Q: Which surface of bacterial flagellin N-methylase does this 78-residue minibinder cover?

Target: MKTRISEKKLKSLYQLLSDPMIDFDCGELCAPGNGGIPVCCANEDVVPVLFNEEYKYHWKNGRFWKRMPPINKEIKKFIEEAEDYYVFAKCPGPAGCERSKRALNCRTFPLEPYLDKDGGIMGLAYSDTNGIDCPLIGKPMKIFNPVYVRNVIKFWEEMFEYYPEEKETYMEESRKRDRRIKRLKLRQKRLSILRKVK

Starting binder: GETNLEKAFRFFDEVPQSVANDPAAVIQVLAGKIGAAGLSPRDKEEVVDAIVKNAPDYLDGVETEEAARQIRAILRQA

Backbone model:
Amino acid sequence: MKTRISEKKLKSLYQLLSDPMIDFDCGELCAPGNGGIPVCCANEDVVPVLFNEEYKYHWKNGRFWKRMPPINKEIKKFIEEAEDYYVFAKCPGPAGCERSKRALNCRTFPLEPYLDKDGGIMGLAYSDTNGIDCPLIGKPMKIFNPVYVRNVIKFWEEMFEYYPEEKETYMEESRKRDRRIKRLKLRQKRLSILRKVK
Amino acid sequence: GETNLEKAFRFFDEVPQSVANDPAAVIQVLAGKIGAAGLSPRDKEEVVDAIVKNAPDYLDGVETEEAARQIRAILRQA
Repeated sequence: MKTRISEKKLKSLYQLLSDPMIDFDCGELCAPGNGGIPVCCANEDVVPVLFNEEYKYHWKNGRFWKRMPPINKEIKKFIEEAEDYYVFAKCPGPAGCERSKRALNCRTFPLEPYLDKDGGIMGLAYSDTNGIDCPLIGKPMKIFNPVYVRNVIKFWEEMFEYYPEEKETYMEESRKRDRRIKRLKLRQKRLSILRKVK
Repeated sequence: GETNLEKAFRFFDEVPQSVANDPAAVIQVLAGKIGAAGLSPRDKEEVVDAIVKNAPDYLDGVETEEAARQIRAILRQA
């Protein structure tokens, strides 16, 4: 499989996402309630997704990231069904994690781009974290560092030029979000009507 | 036991850092590990296929099918 992003471009993307997400370590919010370990690092079922360029770079430079082995039927299915432009990696855990070596997707968690129907980025939204109980989820977006937010948006603008498959994925996720919001508003309206008839 | 896919990932991770930027040396190391593993001819082929299919572009300027051919050629010489 060929890489789409040069090593030089990859390093610039890592630098683009080097600013802190909030003014303090977000692990300080969740770690006390989780035995001193941030929730995004403590789940043995966390399977980070690396672009091929990231895995190759780290494989050549210290082997910080290793491939997730097919340890069970579910993981084997993930590996078999993965797109040809990314790999599933094994998280080294909080004791082994180095901030400067975090994957691009680890640097943006728990945020994802929210796209309009034409594929323009309207802003950031909380991703579906598959049961990871991050304390940032649901907080107002204004808590995030404005420089970081702009850099994440720029990061996705650049990535969509190399990976139109990712753009298609987030367009689909953005439409699912629109439908979910619509359903919640209709449910709230129905509940309000029922209380008035009482 | 370790499956052929698990062997492929382990052999790939065992390639020394000192040769990681040399595609020919990577191929030699991988062929050496496969040849030393005591595998049946069928298991050798499955490990080669797993390395080629699941390794990211570890060989700058070398196509995955060409890497497979070179590994197989070395294994036949051993």

A: It covers the target helix bearing Tyr55, Lys56, Trp59 and Lys60, and the following loop through Pro70. All structures and binding outcomes here are computed, not measured.

Q: What do F9A and F12L do to the starting binder?

A: The predicted effect is strongly negative. In the parent, meaning the best design so far, Phe9 rests against target Arg67, Pro70 and Ile79, and Phe12 against target Tyr55 and Trp59. With both rings gone, no reliable pose emerges, suggesting that smaller side chains cannot cover this surface.

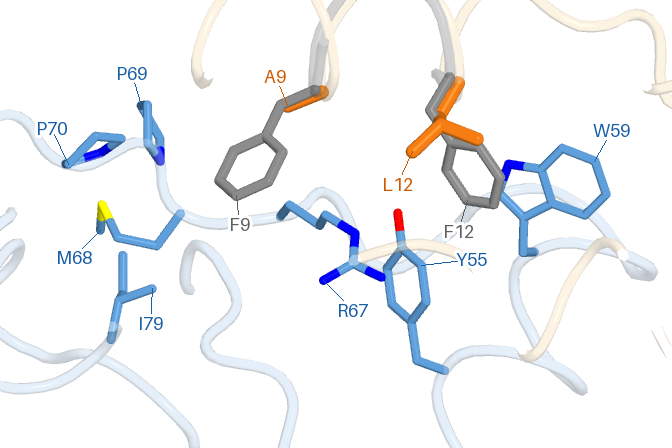
F9A and F12L near target Tyr55, Trp59, Arg67 and Pro70, with old side chains gray, new ones orange and target residues blue. Each close-up shows one of several predicted models, with close polar atoms joined by dashes; some don't hold up in repeat predictions, and the text doesn't count them.

Q: What about A8S, F12W, N54Y and A73E?

A: This design is superior by the score and becomes the parent. Binder Trp12 keeps the contacts with target Trp59 and hydrogen-bonds to Tyr55. Binder Tyr54 retains a backbone bond to target Arg67, while positions 8 and 73 make no steady contact. The broader indole may help, though no edit is isolated.

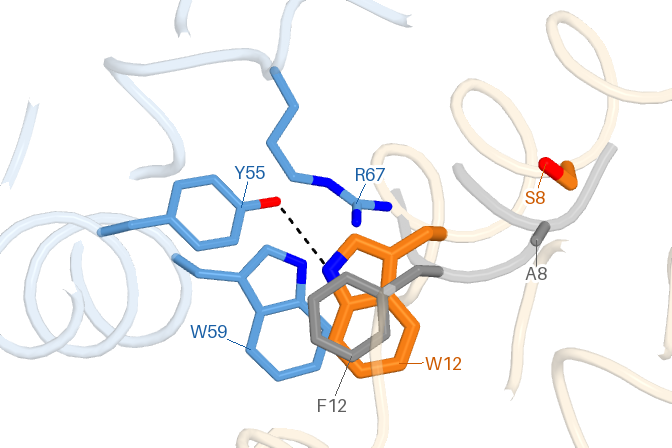
F12W and A8S with target Tyr55, Trp59 and Arg67.

Q: And L5E, F9H and N21D?

A: Binding is predicted to be weaker, so the parent stays. Binder Phe9 spans target Arg67 through Pro70, whereas the smaller, more polar histidine reaches only Arg67. Binder position 5 still touches target Pro70, and position 21 trades a hydrogen bond to target Lys60 for a salt bridge. Lost nonpolar packing may outweigh that pairing.

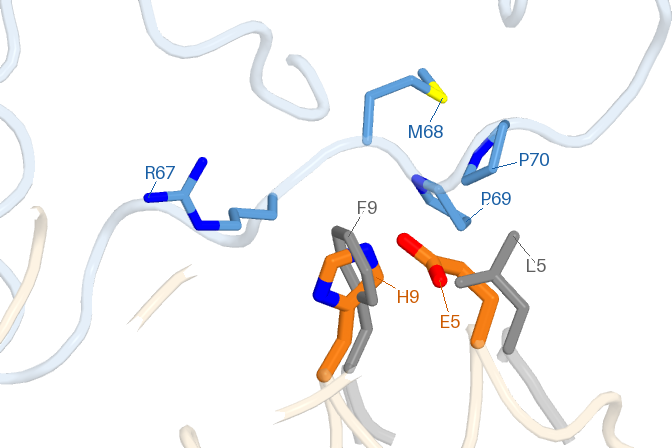
F9H and L5E beside target Arg67 through Pro70.

Q: How does N21D fare with F9Y?

A: The predicted effect is positive, and both edits carry forward. Binder Asp21 again pairs with target Lys60, while Tyr9 keeps a large ring against target Arg67 and Pro69. Binder Asp57 also gains a salt bridge to target Arg67. Since the previous design shares N21D, the difference between them lies at positions 5 and 9.

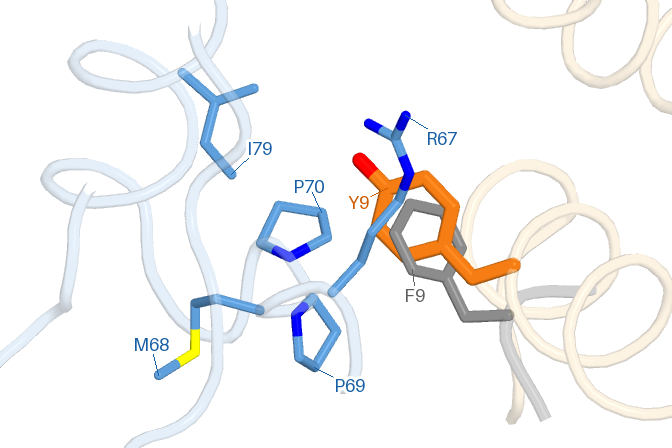
F9Y with target Arg67 through Pro70 and Ile79.

Q: What follows from W12F and Q17R?

A: The design is far inferior by the score and is dropped. Binder Phe12 still meets target Trp59, but with a smaller ring. Binder Arg17 loses glutamine's hydrogen bond to the target Gly62 backbone and brings positive charge beside Arg63. Either edit could be costly.

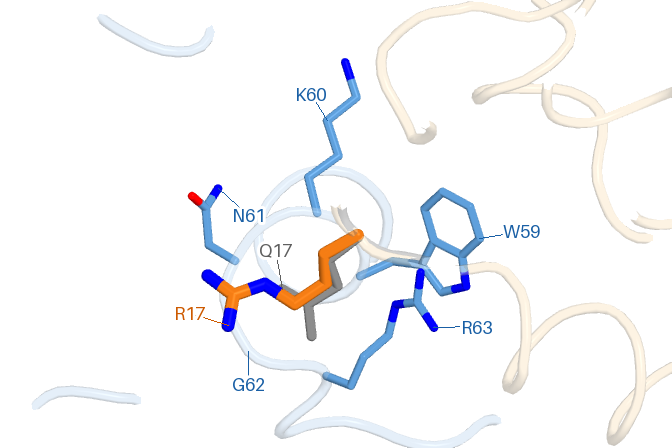
Q17R beside target Trp59 through Arg63.

Q: How about S8A and D21E?

A: This pair is predicted to bind more weakly and is not kept. Binder Glu21 preserves the salt bridge to target Lys60, and position 8 remains out of contact. Binder Gln17 loses its packing against target Gly62, but the contacts offer no clear explanation.

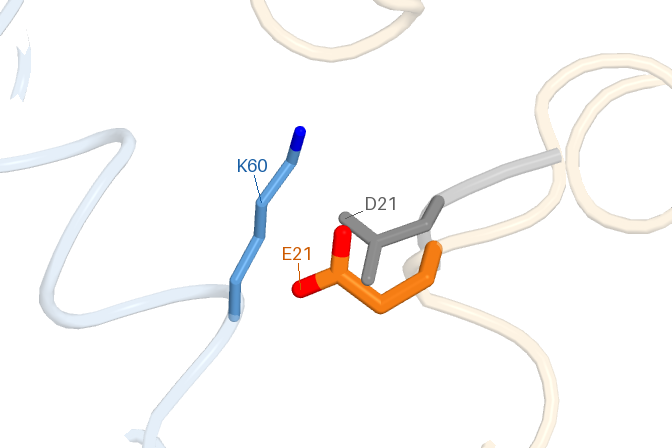
D21E with target Lys60.

Q: What do D13E, V15N and D57E do?

A: Their predicted effect is negative, so the parent stands. The binder adopts a different pose: positions 13 and 15 lose their backbone bonds to target Arg63, and position 57 leaves target Met1 and Arg67 for Met141. Polar asparagine may be a poor substitute for valine against target Trp59, but the rearrangement obscures the cause.

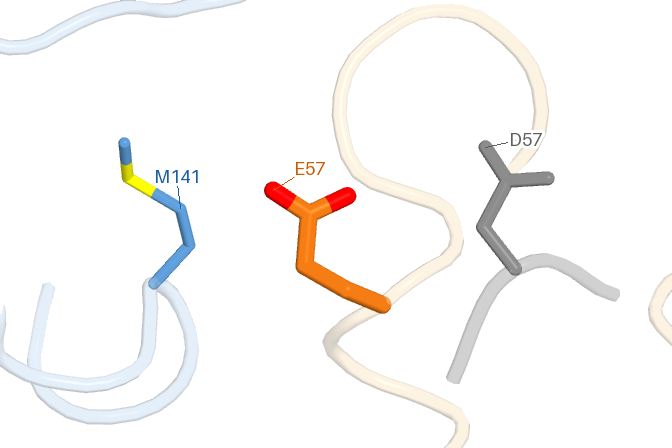
D57E near target Met141, with the old binder laid onto the new pose.

Q: And K53R with I74T?

A: The score is essentially unchanged, and the parent is retained. Neither binder position contacts the target steadily, before or after, which may explain the indifference.

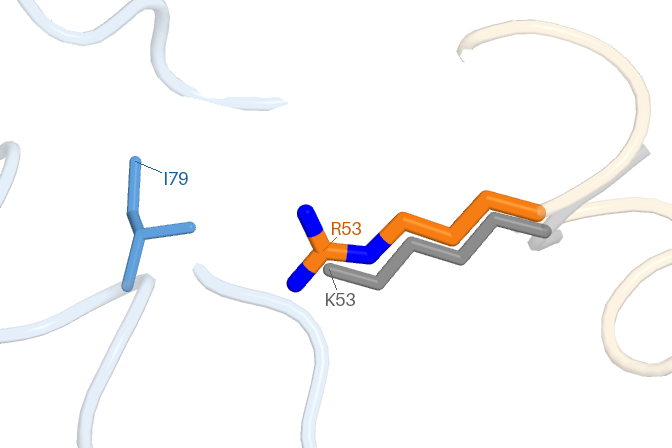
K53R with target Ile79.

Q: What happens with A20E and E63Y?

A: Predicted binding is much weaker, and both are discarded. Binder Ala20 nestles against target Trp59 and Lys60, while binder Glu63 has no steady partner. The variant cannot be placed reliably, perhaps because a long, charged glutamate does not fit where a methyl group does.

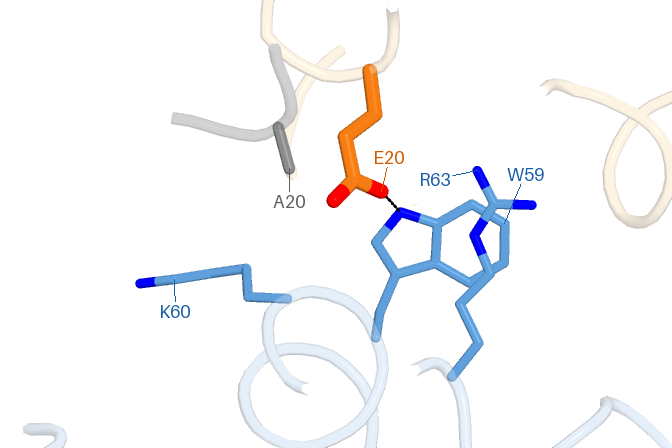
A20E near target Trp59, Lys60 and Arg63.

Q: What about V29H and A31K?

A: The design is predicted to bind more tightly and takes over as parent. Neither position touches the target steadily in either version. Elsewhere, binder Asp57, Asp60 and Glu63 gain contacts with target Val87, Thr3 and Met1, respectively, so the benefit is presumably indirect.

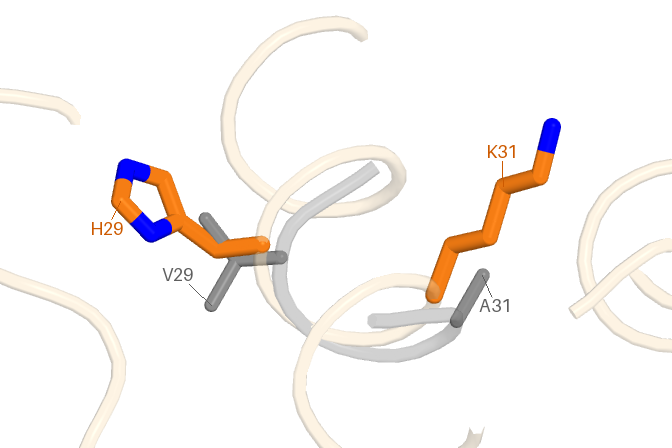
V29H and A31K, with no target residue close enough to draw.

Q: How do D57E and L59P fare?

A: They are inferior by the score and are left behind. The longer acid at binder position 57 abandons target Arg67 and Val87 to pair with Lys56 and Lys60. Binder position 59 loses its backbone bond to target Lys56. Proline restricts the backbone and lacks an amide hydrogen, so it may distort this loop.

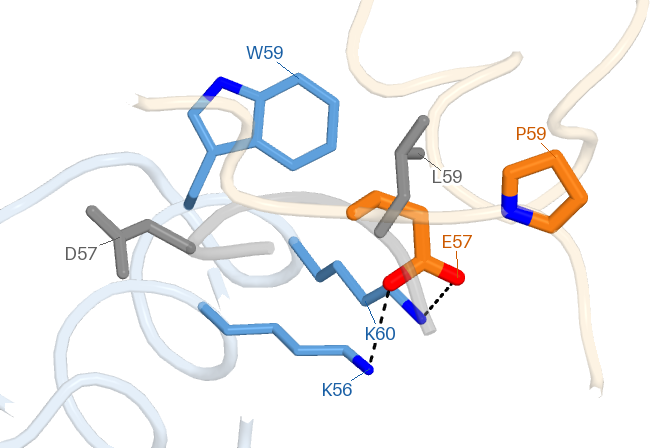
D57E and L59P near target Lys56, Trp59 and Lys60, with the old binder laid onto the new pose.

Q: And L59A with E63L?

A: The predicted effect is strongly negative, leaving the parent in place. Binder positions 56 and 59 lose their backbone bonds to target Lys56, and position 63 now only grazes target Met1. Both replacements of binder Leu59 accompany the same bond losses, suggesting that leucine helps position the loop.

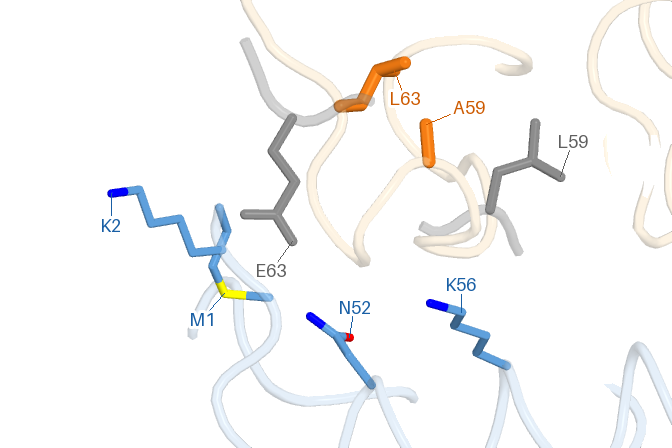
E63L and L59A with target Met1, Lys2, Asn52 and Lys56.

Q: What comes of V26W and D57S?

A: Weaker binding is predicted, so neither is kept. Binder position 26 still touches target Trp59, but the pose shifts, possibly to accommodate the bulk. Binder Ser57 hydrogen-bonds to target Asn52 and, through the backbone, Lys56, but being neutral it cannot keep the salt bridge to Arg67.

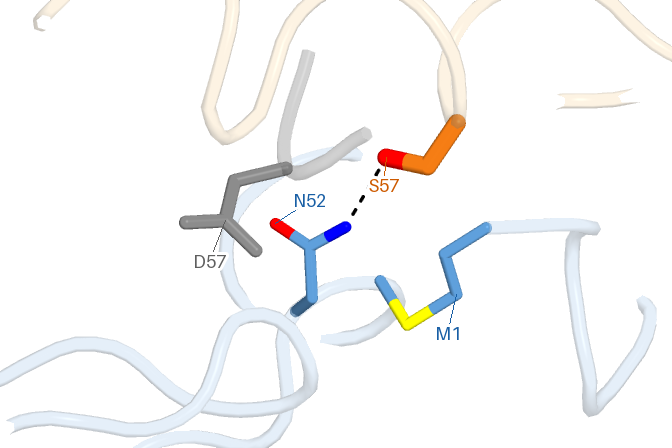
D57S near target Met1 and Asn52, with the old binder laid onto the new pose.

Q: How about Y9F and Q17K?

A: By the score this design is far inferior, and the parent holds. The pose shifts, and the binder's ring at position 9 exchanges target Pro69 for Pro70 and Ile79. Binder Lys17, like arginine earlier, loses the bond to target Gly62. A positive charge seems unwelcome beside target Arg63, although neither edit appears alone.

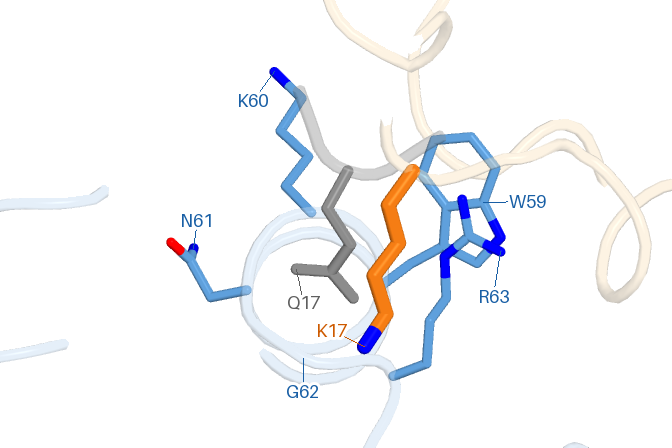
Q17K beside target Trp59 through Arg63.

Q: What do G1S, Y54N and T64G do?

A: Their predicted effect is positive, and all three carry forward. Binder Asn54 only brushes target Arg67, where tyrosine lies against it, and positions 1 and 64 have no steady contact. Binder Asp57 gains packing against target Asn52, but other contacts disappear, so the gain has no obvious explanation.

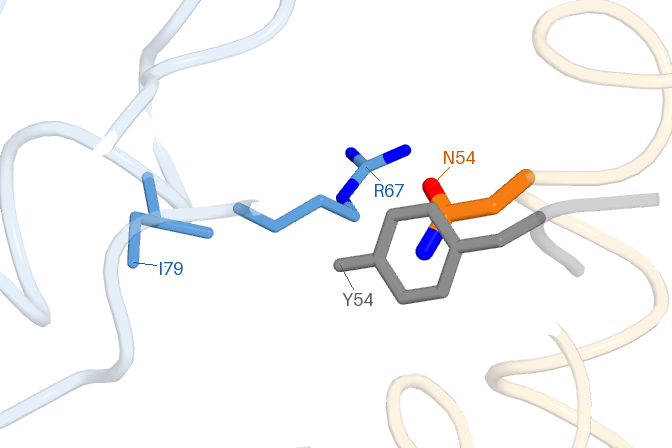
Y54N with target Arg67 and Ile79.

Q: And E6Y, V15Q, P16Y and Y58M?

A: This design is predicted to bind far more weakly and is set aside. In the parent, Val15 and Tyr58 both touch target Trp59, and Tyr58 hydrogen-bonds to target Tyr55. Binder Glu6 meets target Pro69, and binder Pro16 skims target Arg63. No dependable pose remains, plausibly because the packing around target Trp59 is disrupted.

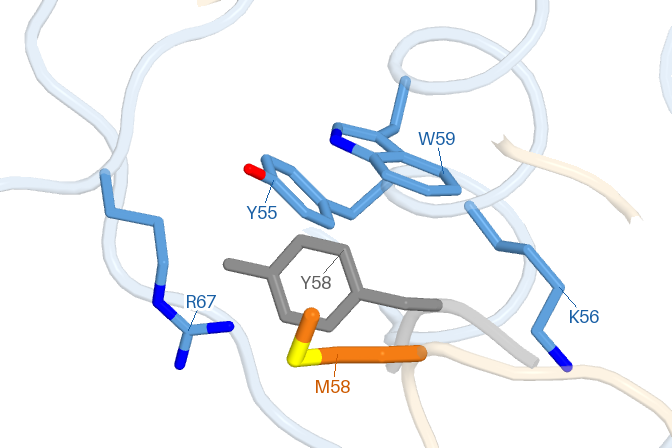
Y58M near target Tyr55, Lys56, Trp59 and Arg67, with the variant laid onto the earlier design's pose.

Q: What about Y9K, D13W and D60E?

A: The predicted effect is sharply negative, so the parent remains. Its Tyr9 lies against target Arg67, its Asp13 makes a backbone bond to target Arg63, and its Asp60 pairs with target Arg4, Lys56 and Lys60. The variant has no trustworthy pose. Repulsion between lysine and arginine, or crowding by tryptophan, could contribute.

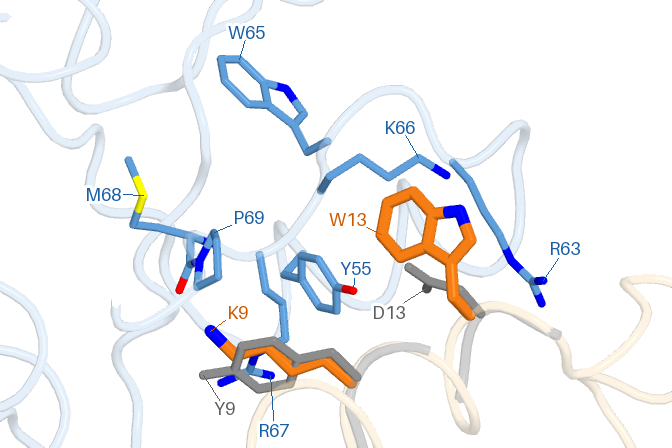
D13W and Y9K near target Tyr55, Arg63 and Arg67, with the variant laid onto the earlier design's pose.

Q: Which design is best overall?

A: The one that adds G1S, Y54N and T64G, which is far superior to the start by the score. It also carries A8S, F9Y, F12W, N21D, V29H, A31K and A73E, with position 54 back at its original asparagine.

Final binder: SETNLEKSYRFWDEVPQSVADDPAAVIQHLKGKIGAAGLSPRDKEEVVDAIVKNAPDYLDGVEGEEAARQIREILRQA

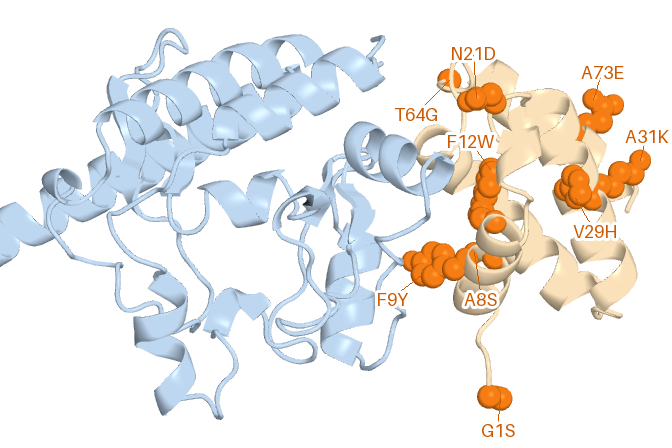
The final complex, with the target pale blue, the binder pale orange and side chains that differ from the start as orange spheres.

Q: What does this target want from a binder?

A: The predictions favor a largely nonpolar enclosure for target Trp59, built from binder Trp12, Val15, Val26, Tyr58 and a small Ala20. They also favor a large aromatic at binder position 9 against target Arg67, a neutral Gln17 bonding to target Gly62, and Leu59 in the loop beside target Lys56. Aspartates at binder positions 21, 57 and 60 complement the target's lysines and arginines, while backbone bonds at 13 and 15 hold target Arg63.

They disfavor positive charge at binder positions 9 and 17, extra bulk at 20 and 26, polar replacements at 15, and lengthening those aspartates to glutamate. Because the edits come in groups, each of these preferences is an inference.